The target is a bacterial polymerase beta nucleotidyltransferase domain-containing protein.

Target sequence (residues named without a prefix): MERNMERSKTSVEEIVQRIADHLRPEKIILFGSRAQGKAQGKASPESDIDLLIVYAGPKSKREVKLEVHSLFKHPDFSMDVFVLTPQELEMQKAIANTLAREVTESGVVFYG

Starting antibody Fv (heavy chain H: and light chain L:, each numbered sequentially): VH: QVQLQESGPGLVKPSQTLSLTCSFSGFSEPKDSLIFGWIRQPSGKGLEWLAYIFPSNYKEYNPSLKSRLTISKDTSKNQVSLKITSVTAADTAVYFCARLKNFLFDYWGQGTLVTVSS VL: DIQMTQSTSSLSASVGDRVTITCRASQRIDNYLAWYQQKPGKAVKLLIYYASNLQSGVPSRFSGSGSGTDYTLTISSLQQEDFATYFCQQYRSAPRTFGQGTKLEIK

Every structure and outcome here is a computed prediction, not a laboratory measurement.

## Candidate 1

How does H:Phe54→Asn affect recognition of the target? Predicted recognition suffers badly.

In the starting design, this CDR-H2 ring rests against Glu14, Gln17 and Arg18 on a target helix. With asparagine, no reliable pose emerges. A small polar amide probably cannot replace the broad surface that covers those long side chains. The starting design remains the current lead.

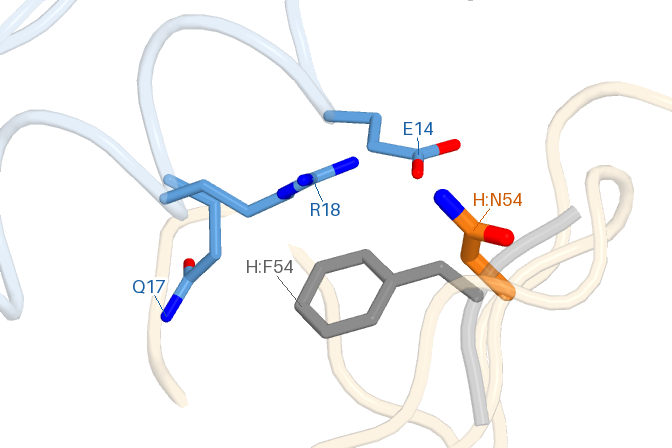
H:Phe54→Asn laid onto the earlier pose, with the old side chain gray, the new one orange and target Glu14, Gln17 and Arg18 blue. Dashes in these pictures mark polar contacts in a single prediction; the text goes by what most predictions agree on, which may be fewer bonds.

## Candidate 2

Does H:Leu100→Phe compromise binding? Yes, predicted binding is severely compromised.

The CDR-H3 leucine sits against Gln17, whereas the variant cannot be placed with confidence. Both side chains are hydrophobic, so the likely problem is fitting a larger, rigid ring into this space.

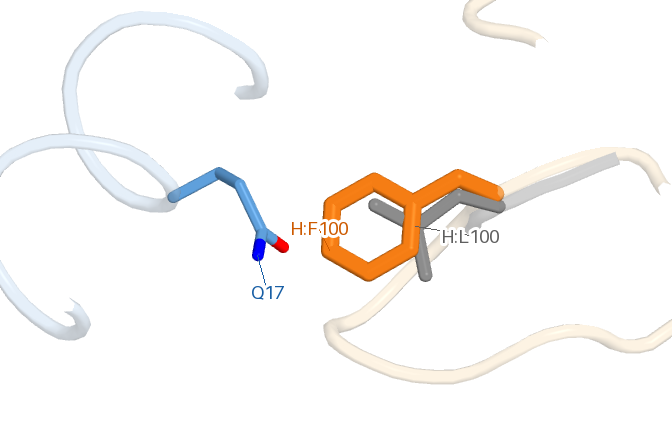
H:Leu100→Phe laid onto the earlier pose, beside target Gln17.

## Candidate 3

What happens to binding with H:Leu100→Glu? It is predicted to get much weaker.

Leucine's contact with Gln17 again gives way to an uncertain pose. Glutamate is closer in size, but burying its charge would cost favorable interactions with water. This suggests that polarity matters here as well as bulk, and leucine stays.

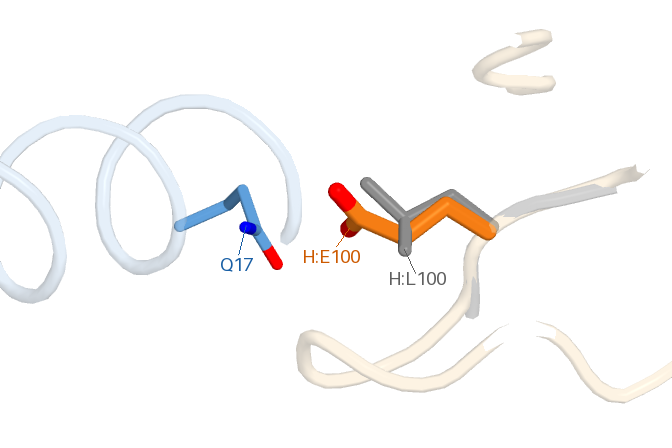
H:Leu100→Glu laid onto the earlier pose, beside target Gln17.

## Candidate 4

Is H:Phe103→Tyr an improvement or a regression over the current lead? A large regression in modelled binding.

This CDR-H3 phenylalanine nestles among Val16, Gln17, Ala20 and Tyr111, and its backbone hydrogen-bonds to Gln17. Tyrosine adds only a hydroxyl, yet yields no dependable pose. The largely nonpolar patch between helix and strand may offer that group neither room nor a partner.

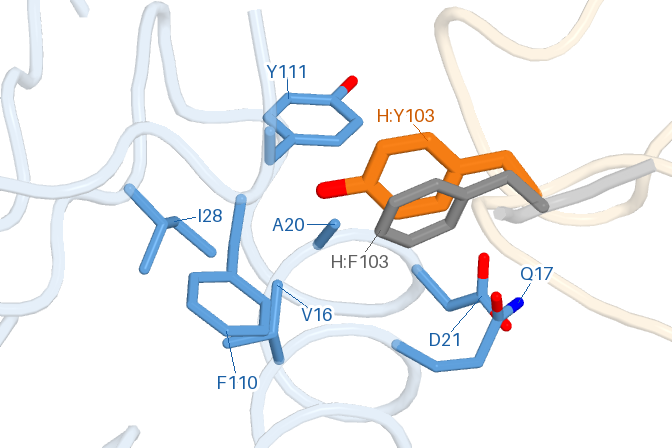
H:Phe103→Tyr laid onto the earlier pose, among target residues including Val16, Gln17, Ala20 and Tyr111.

## Candidate 5

What effect does H:Tyr58→Thr have on recognition? Predicted recognition looks essentially the same.

Both residues lie against Arg18 from CDR-H2, so the ring seems dispensable. Elsewhere, H:Glu60 gains a salt bridge with Arg18, while H:Asp32 loses its hydrogen bond to Ser8. The edit is not carried forward.

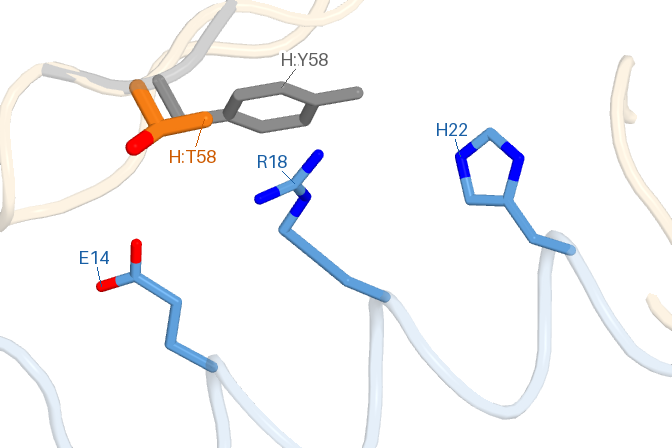
H:Tyr58→Thr with target Glu14, Arg18 and His22.

## Candidate 6

Do H:Asp32→Ser, H:Tyr52→Leu and H:Phe54→Met together compromise binding? Yes, computed binding is far poorer.

Beforehand, H:Asp32 hydrogen-bonds to Ser8, H:Tyr52 grazes Asp21, and H:Phe54 covers Glu14, Gln17 and Arg18. Afterwards, the pose is too uncertain to read. Losing the H:Phe54 ring is a plausible cause, given candidate 1, but the three effects cannot be separated.

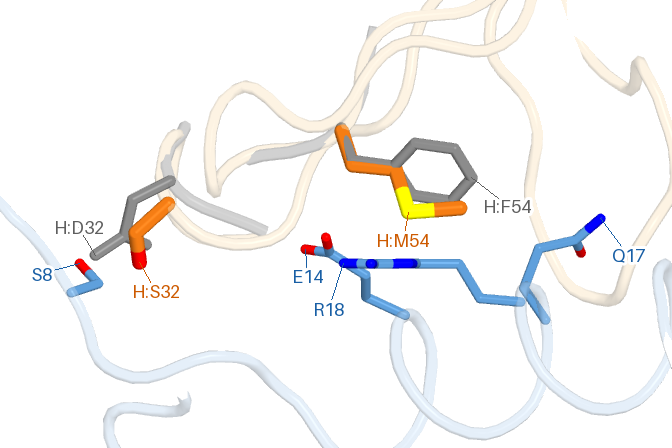
H:Phe54→Met and H:Asp32→Ser laid onto the earlier pose, with target Ser8, Glu14, Gln17 and Arg18.

## Candidate 7

What happens to binding if we go with L:Tyr32→Lys? It is predicted to improve.

The CDR-L1 tyrosine contacts Tyr111 and hydrogen-bonds to the Glu26 backbone. Lysine keeps only the Tyr111 contact in this model. Meanwhile, L:Arg96 gains a hydrogen bond to Gln17 and H:Asp32 loses its bond to Ser8.

A positive charge may suit this spot because L:Asp30 and target Glu26, both negative, lie close together. This candidate becomes the current lead.

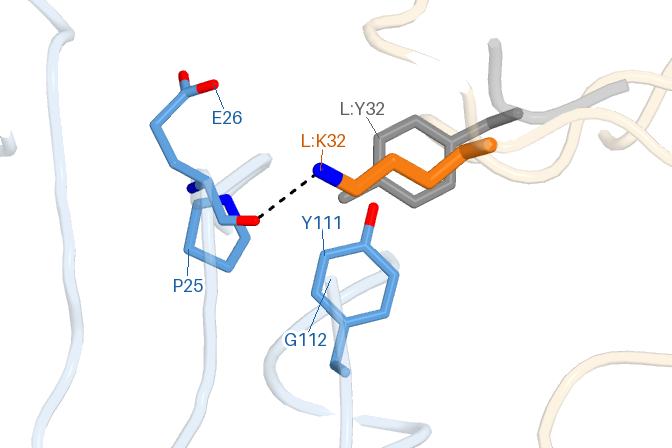
L:Tyr32→Lys with target Pro25, Glu26, Tyr111 and Gly112.

## Candidate 8

Is L:Arg96→Leu a step forward or back from the current lead? A long step back in predicted binding.

From CDR-L3, the arginine forms a salt bridge with Asp21 and a hydrogen bond to Gln17. Leucine's side chain can make neither, and no convincing pose results. This charge pair probably helps anchor the antibody on the helix.

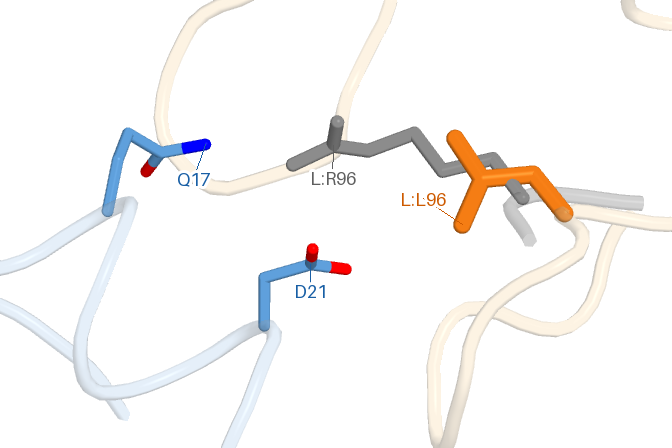
L:Arg96→Leu with target Gln17 and Asp21.

## Candidate 9

How do H:Ile35→Tyr, H:Asn102→Lys and L:Arg28→Tyr together affect recognition? Modelled recognition suffers greatly.

In the current lead, H:Ile35 brushes Glu13, the H:Asn102 backbone hydrogen-bonds to that residue, and L:Arg28 has no consistent target partner. The variant has no trustworthy pose. Crowding by the larger heavy-chain residues is possible, but the contacts do not identify a cause.

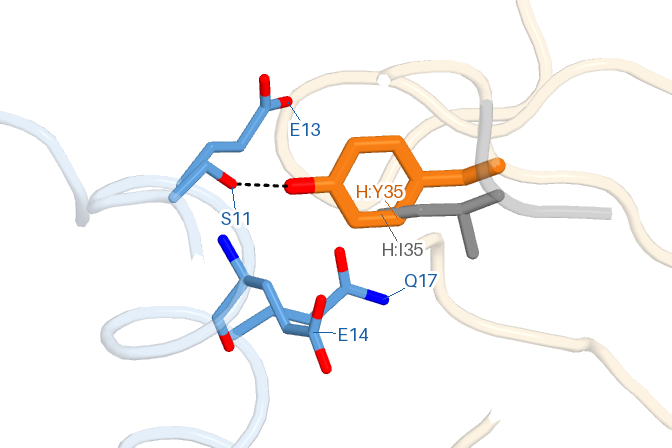
H:Ile35→Tyr with target Ser11, Glu13, Glu14 and Gln17.

## Candidate 10

Does combining H:Leu34→Pro, H:Pro55→Gly and H:Leu100→Val compromise binding? No, it strengthens predicted binding.

Neither residue at H:34 holds a target contact. H:Pro55 only skims Glu14, whereas glycine bonds to it through the backbone, plausibly because glycine has the amide hydrogen that proline lacks. H:Val100 trades leucine's packing against Gln17 for light touches on Glu13 and Gln17, staying compact and nonpolar.

Nearby, H:Ile35 settles against Glu14 and H:Ser56 against Thr10, while H:Phe54 leaves Gln17. No edit can be credited alone, and all three enter the current lead.

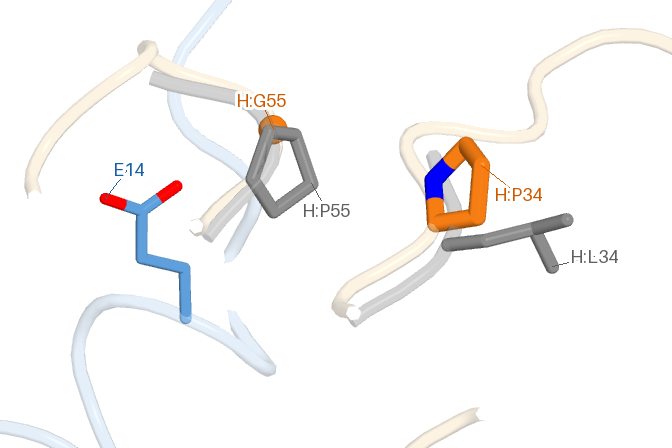
H:Pro55→Gly and H:Leu34→Pro with target Glu14.

## Candidate 11

What becomes of binding with L:Lys32→Val? It is expected to weaken sharply.

Lysine lies against Tyr111, but valine only grazes Gln17 and Asp21 in a shifted pose. The H:Ser56 contact with Thr10 disappears, as do hydrogen bonds from H:Glu60 to His22 and L:Gln27 to Arg24. Since tyrosine and lysine both reach Tyr111, valine may simply be too short.

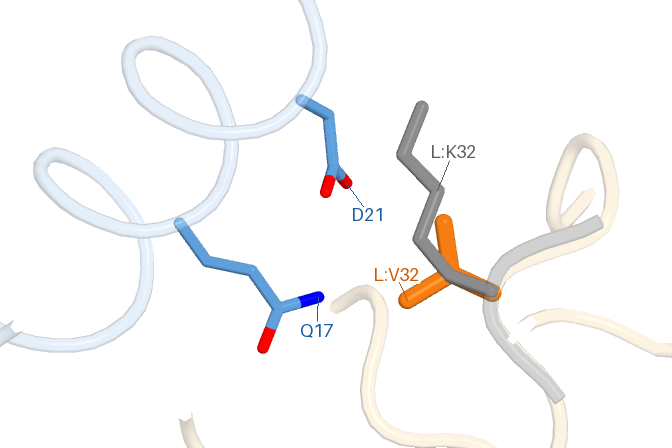
L:Lys32→Val with target Gln17 and Asp21, the old binder laid onto the new pose.

## Candidate 12

Is H:Ser56→His an improvement or a regression? A major regression in computed binding.

This CDR-H2 serine touches Thr10 and hydrogen-bonds to Glu14 through both backbone and side chain. With histidine, the antibody adopts a different pose in which the position has no stable contact. The ring is probably too bulky for the close approach that a hydroxyl allows.

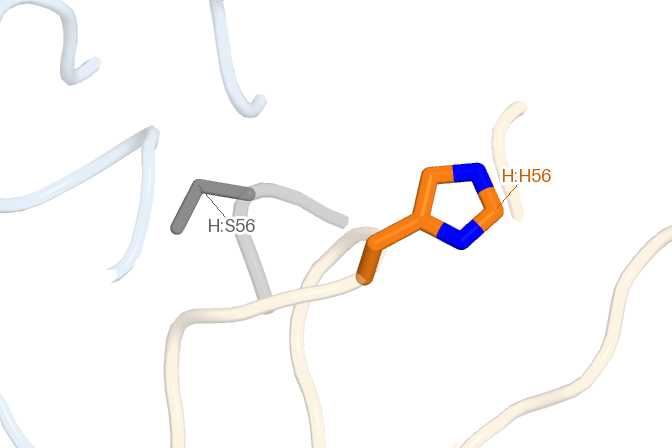
H:Ser56→His, the old binder laid onto the new pose, with no target residue near enough to draw.

## Candidate 13

What do H:Phe103→Leu, L:Gln27→Asp and L:Tyr91→Leu together do to recognition? It looks about the same in the prediction.

H:Leu103 keeps Gln17 and Tyr111 but gives up Val16 and Ala20, and L:Asp27 loses glutamine's bond to Arg24. L:Leu91 makes a backbone hydrogen bond to Tyr111, which the tyrosine scarcely reaches.

Elsewhere, H:Phe54 gains contact with Gln17 and H:Glu60 with Asp21, while the links from H:Ser56 to Thr10, H:Glu60 to His22 and L:Arg92 to Tyr111 go. Gains may offset losses, and none of the edits is kept.

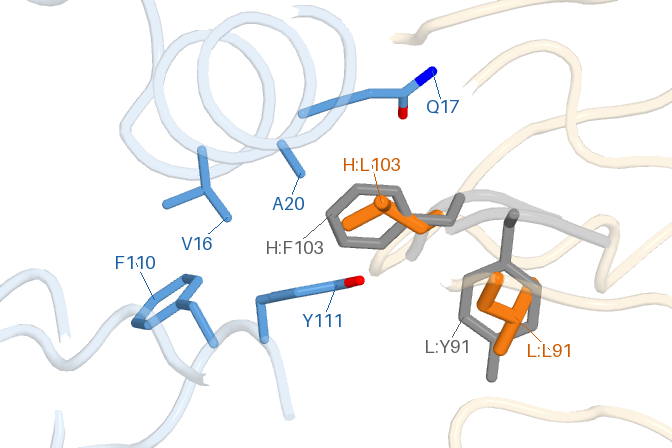
H:Phe103→Leu and L:Tyr91→Leu with target Val16, Gln17, Ala20, Phe110 and Tyr111.

## Candidate 14

Does L:Tyr91→Phe compromise binding? It doesn't; modelled binding is stronger.

A glancing contact between this CDR-L3 position and Tyr111 becomes proper packing, and L:Tyr50 gains a hydrogen bond to the Gly112 backbone. Removing the hydroxyl may let the ring settle closer to the target's strand. The edit joins the current lead.

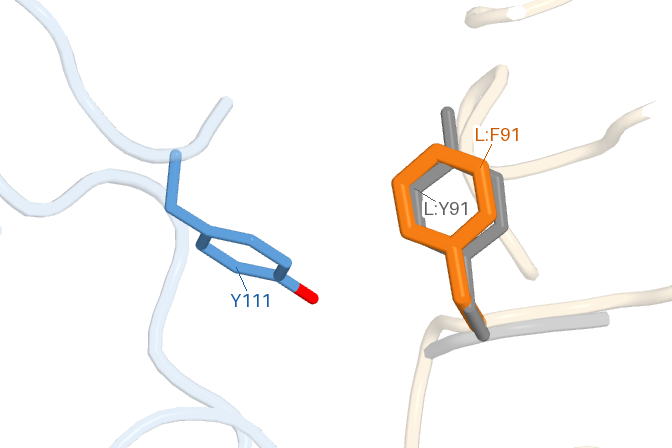
L:Tyr91→Phe with target Tyr111.

## Candidate 15

What happens to binding with L:Arg92→Leu? Predicted binding gets weaker.

This CDR-L3 arginine lies along Arg24 despite their like charges, hydrogen-bonds to the Arg24 and Pro25 backbones, and forms a salt bridge with Glu26. Its own backbone bonds to Tyr111. Leucine retains only the Arg24 packing.

New heavy-chain contacts with Arg7, Lys9 and Gln17 appear, but H:Glu60 loses His22, H:Phe103 loses Val16, and L:Lys32 loses a bond it makes to the Glu26 backbone in the current lead. The lost polar network probably outweighs the gains.

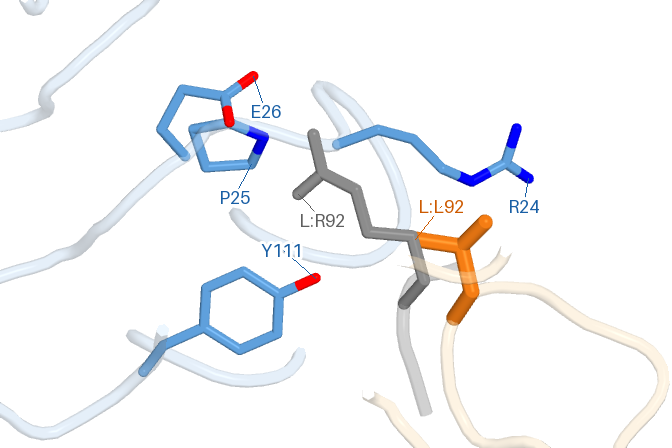
L:Arg92→Leu with target Arg24, Pro25, Glu26 and Tyr111.

## Candidate 16

Is L:Ala94→Thr better or worse than the current lead? Neither; predicted binding is on par.

Both residues rest against Asp21, though threonine lacks alanine's backbone-to-backbone hydrogen bond. H:Phe54 regains Gln17, while L:Phe91 loses its Tyr111 packing and L:Arg96 its bond to Gln17. The contacts do not explain why these losses cost so little. Alanine stays.

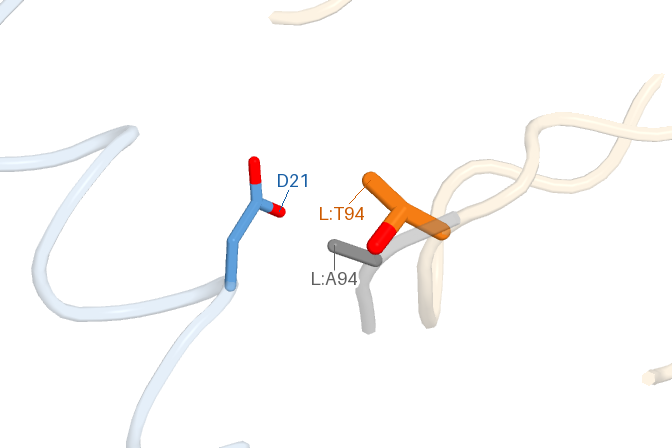
L:Ala94→Thr with target Asp21.

## Candidate 17

How does recognition respond to H:Gly55→Arg, L:Phe91→Ile and L:Arg96→His? It is predicted to suffer heavily.

The original residues supply a backbone bond to Glu14, packing against Tyr111, and polar links to Gln17 and Asp21, respectively. The variant cannot be positioned reliably. Histidine, shorter and mostly neutral, is unlikely to preserve the Asp21 salt bridge, though either other edit could also contribute.

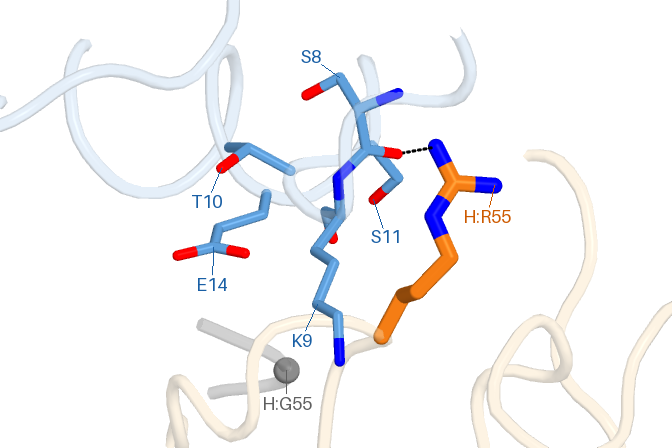
H:Gly55→Arg with target Ser8, Lys9, Thr10, Ser11 and Glu14.

## Candidate 18

Does L:Arg92→Gln compromise binding? Yes, computed binding is compromised.

Glutamine hydrogen-bonds to Tyr111 but lacks arginine's contacts with Arg24, Pro25 and Glu26. As both leucine and glutamine fall short, this target loop appears to favor arginine's combination of reach, charge and hydrogen-bond donors.

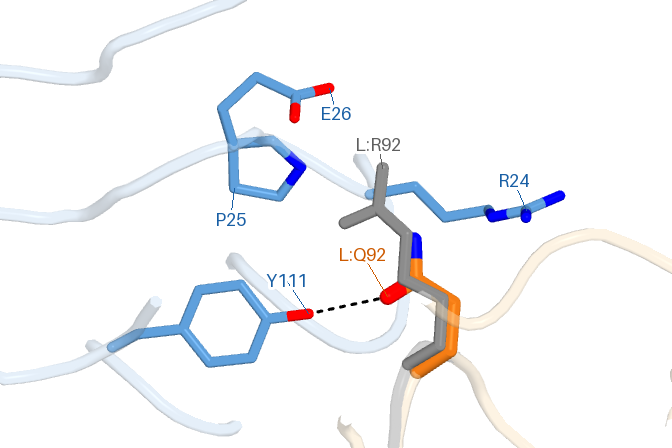
L:Arg92→Gln with target Arg24, Pro25, Glu26 and Tyr111.

## What the predictions favor

The best design is candidate 14, predicted to bind far better than the start. It carries H:Leu34→Pro, H:Pro55→Gly, H:Leu100→Val, L:Tyr32→Lys and L:Tyr91→Phe.

Final sequence: VH: QVQLQESGPGLVKPSQTLSLTCSFSGFSEPKDSPIFGWIRQPSGKGLEWLAYIFGSNYKEYNPSLKSRLTISKDTSKNQVSLKITSVTAADTAVYFCARVKNFLFDYWGQGTLVTVSS VL: DIQMTQSTSSLSASVGDRVTITCRASQRIDNKLAWYQQKPGKAVKLLIYYASNLQSGVPSRFSGSGSGTDYTLTISSLQQEDFATYFCQQFRSAPRTFGQGTKLEIK

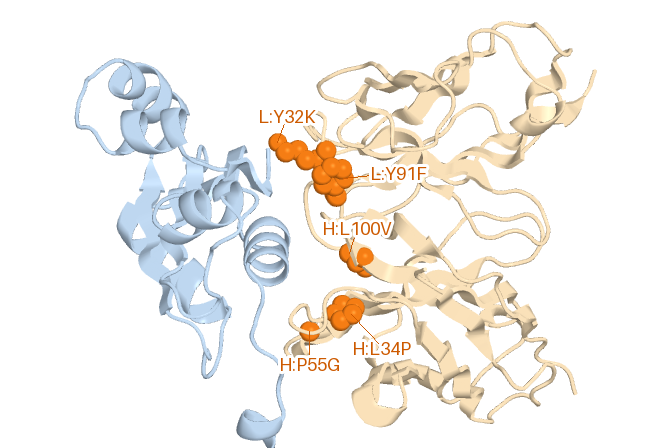
The whole final complex, with the target pale blue, the binder pale orange and side chains that differ from the start as orange spheres.

Along the target helix, the predictions favor an aromatic H:Phe54, small residues at H:55 and H:56 that hydrogen-bond to Glu14, and a compact nonpolar residue at H:100. Support for H:Gly55 and H:Val100 comes only as a set with H:Pro34. Positive side chains meet the helix's acids: L:Arg96 pairs with Asp21, and H:Lys101, never varied, with Glu13.

Around Tyr111, they favor hydrophobic side chains without hydroxyls, particularly phenylalanine at H:103 and L:91, although leucines are tolerated in one combination. Near Glu26, they favor the long, positive L:Lys32 and L:Arg92. H:58 and L:94 are more forgiving, each accepting threonine.

The predictions argue against added bulk at H:56 or H:100, a negative charge at H:100, a small polar residue at H:54, a hydroxyl on H:Phe103, a short side chain at L:32, and giving up either CDR-L3 arginine.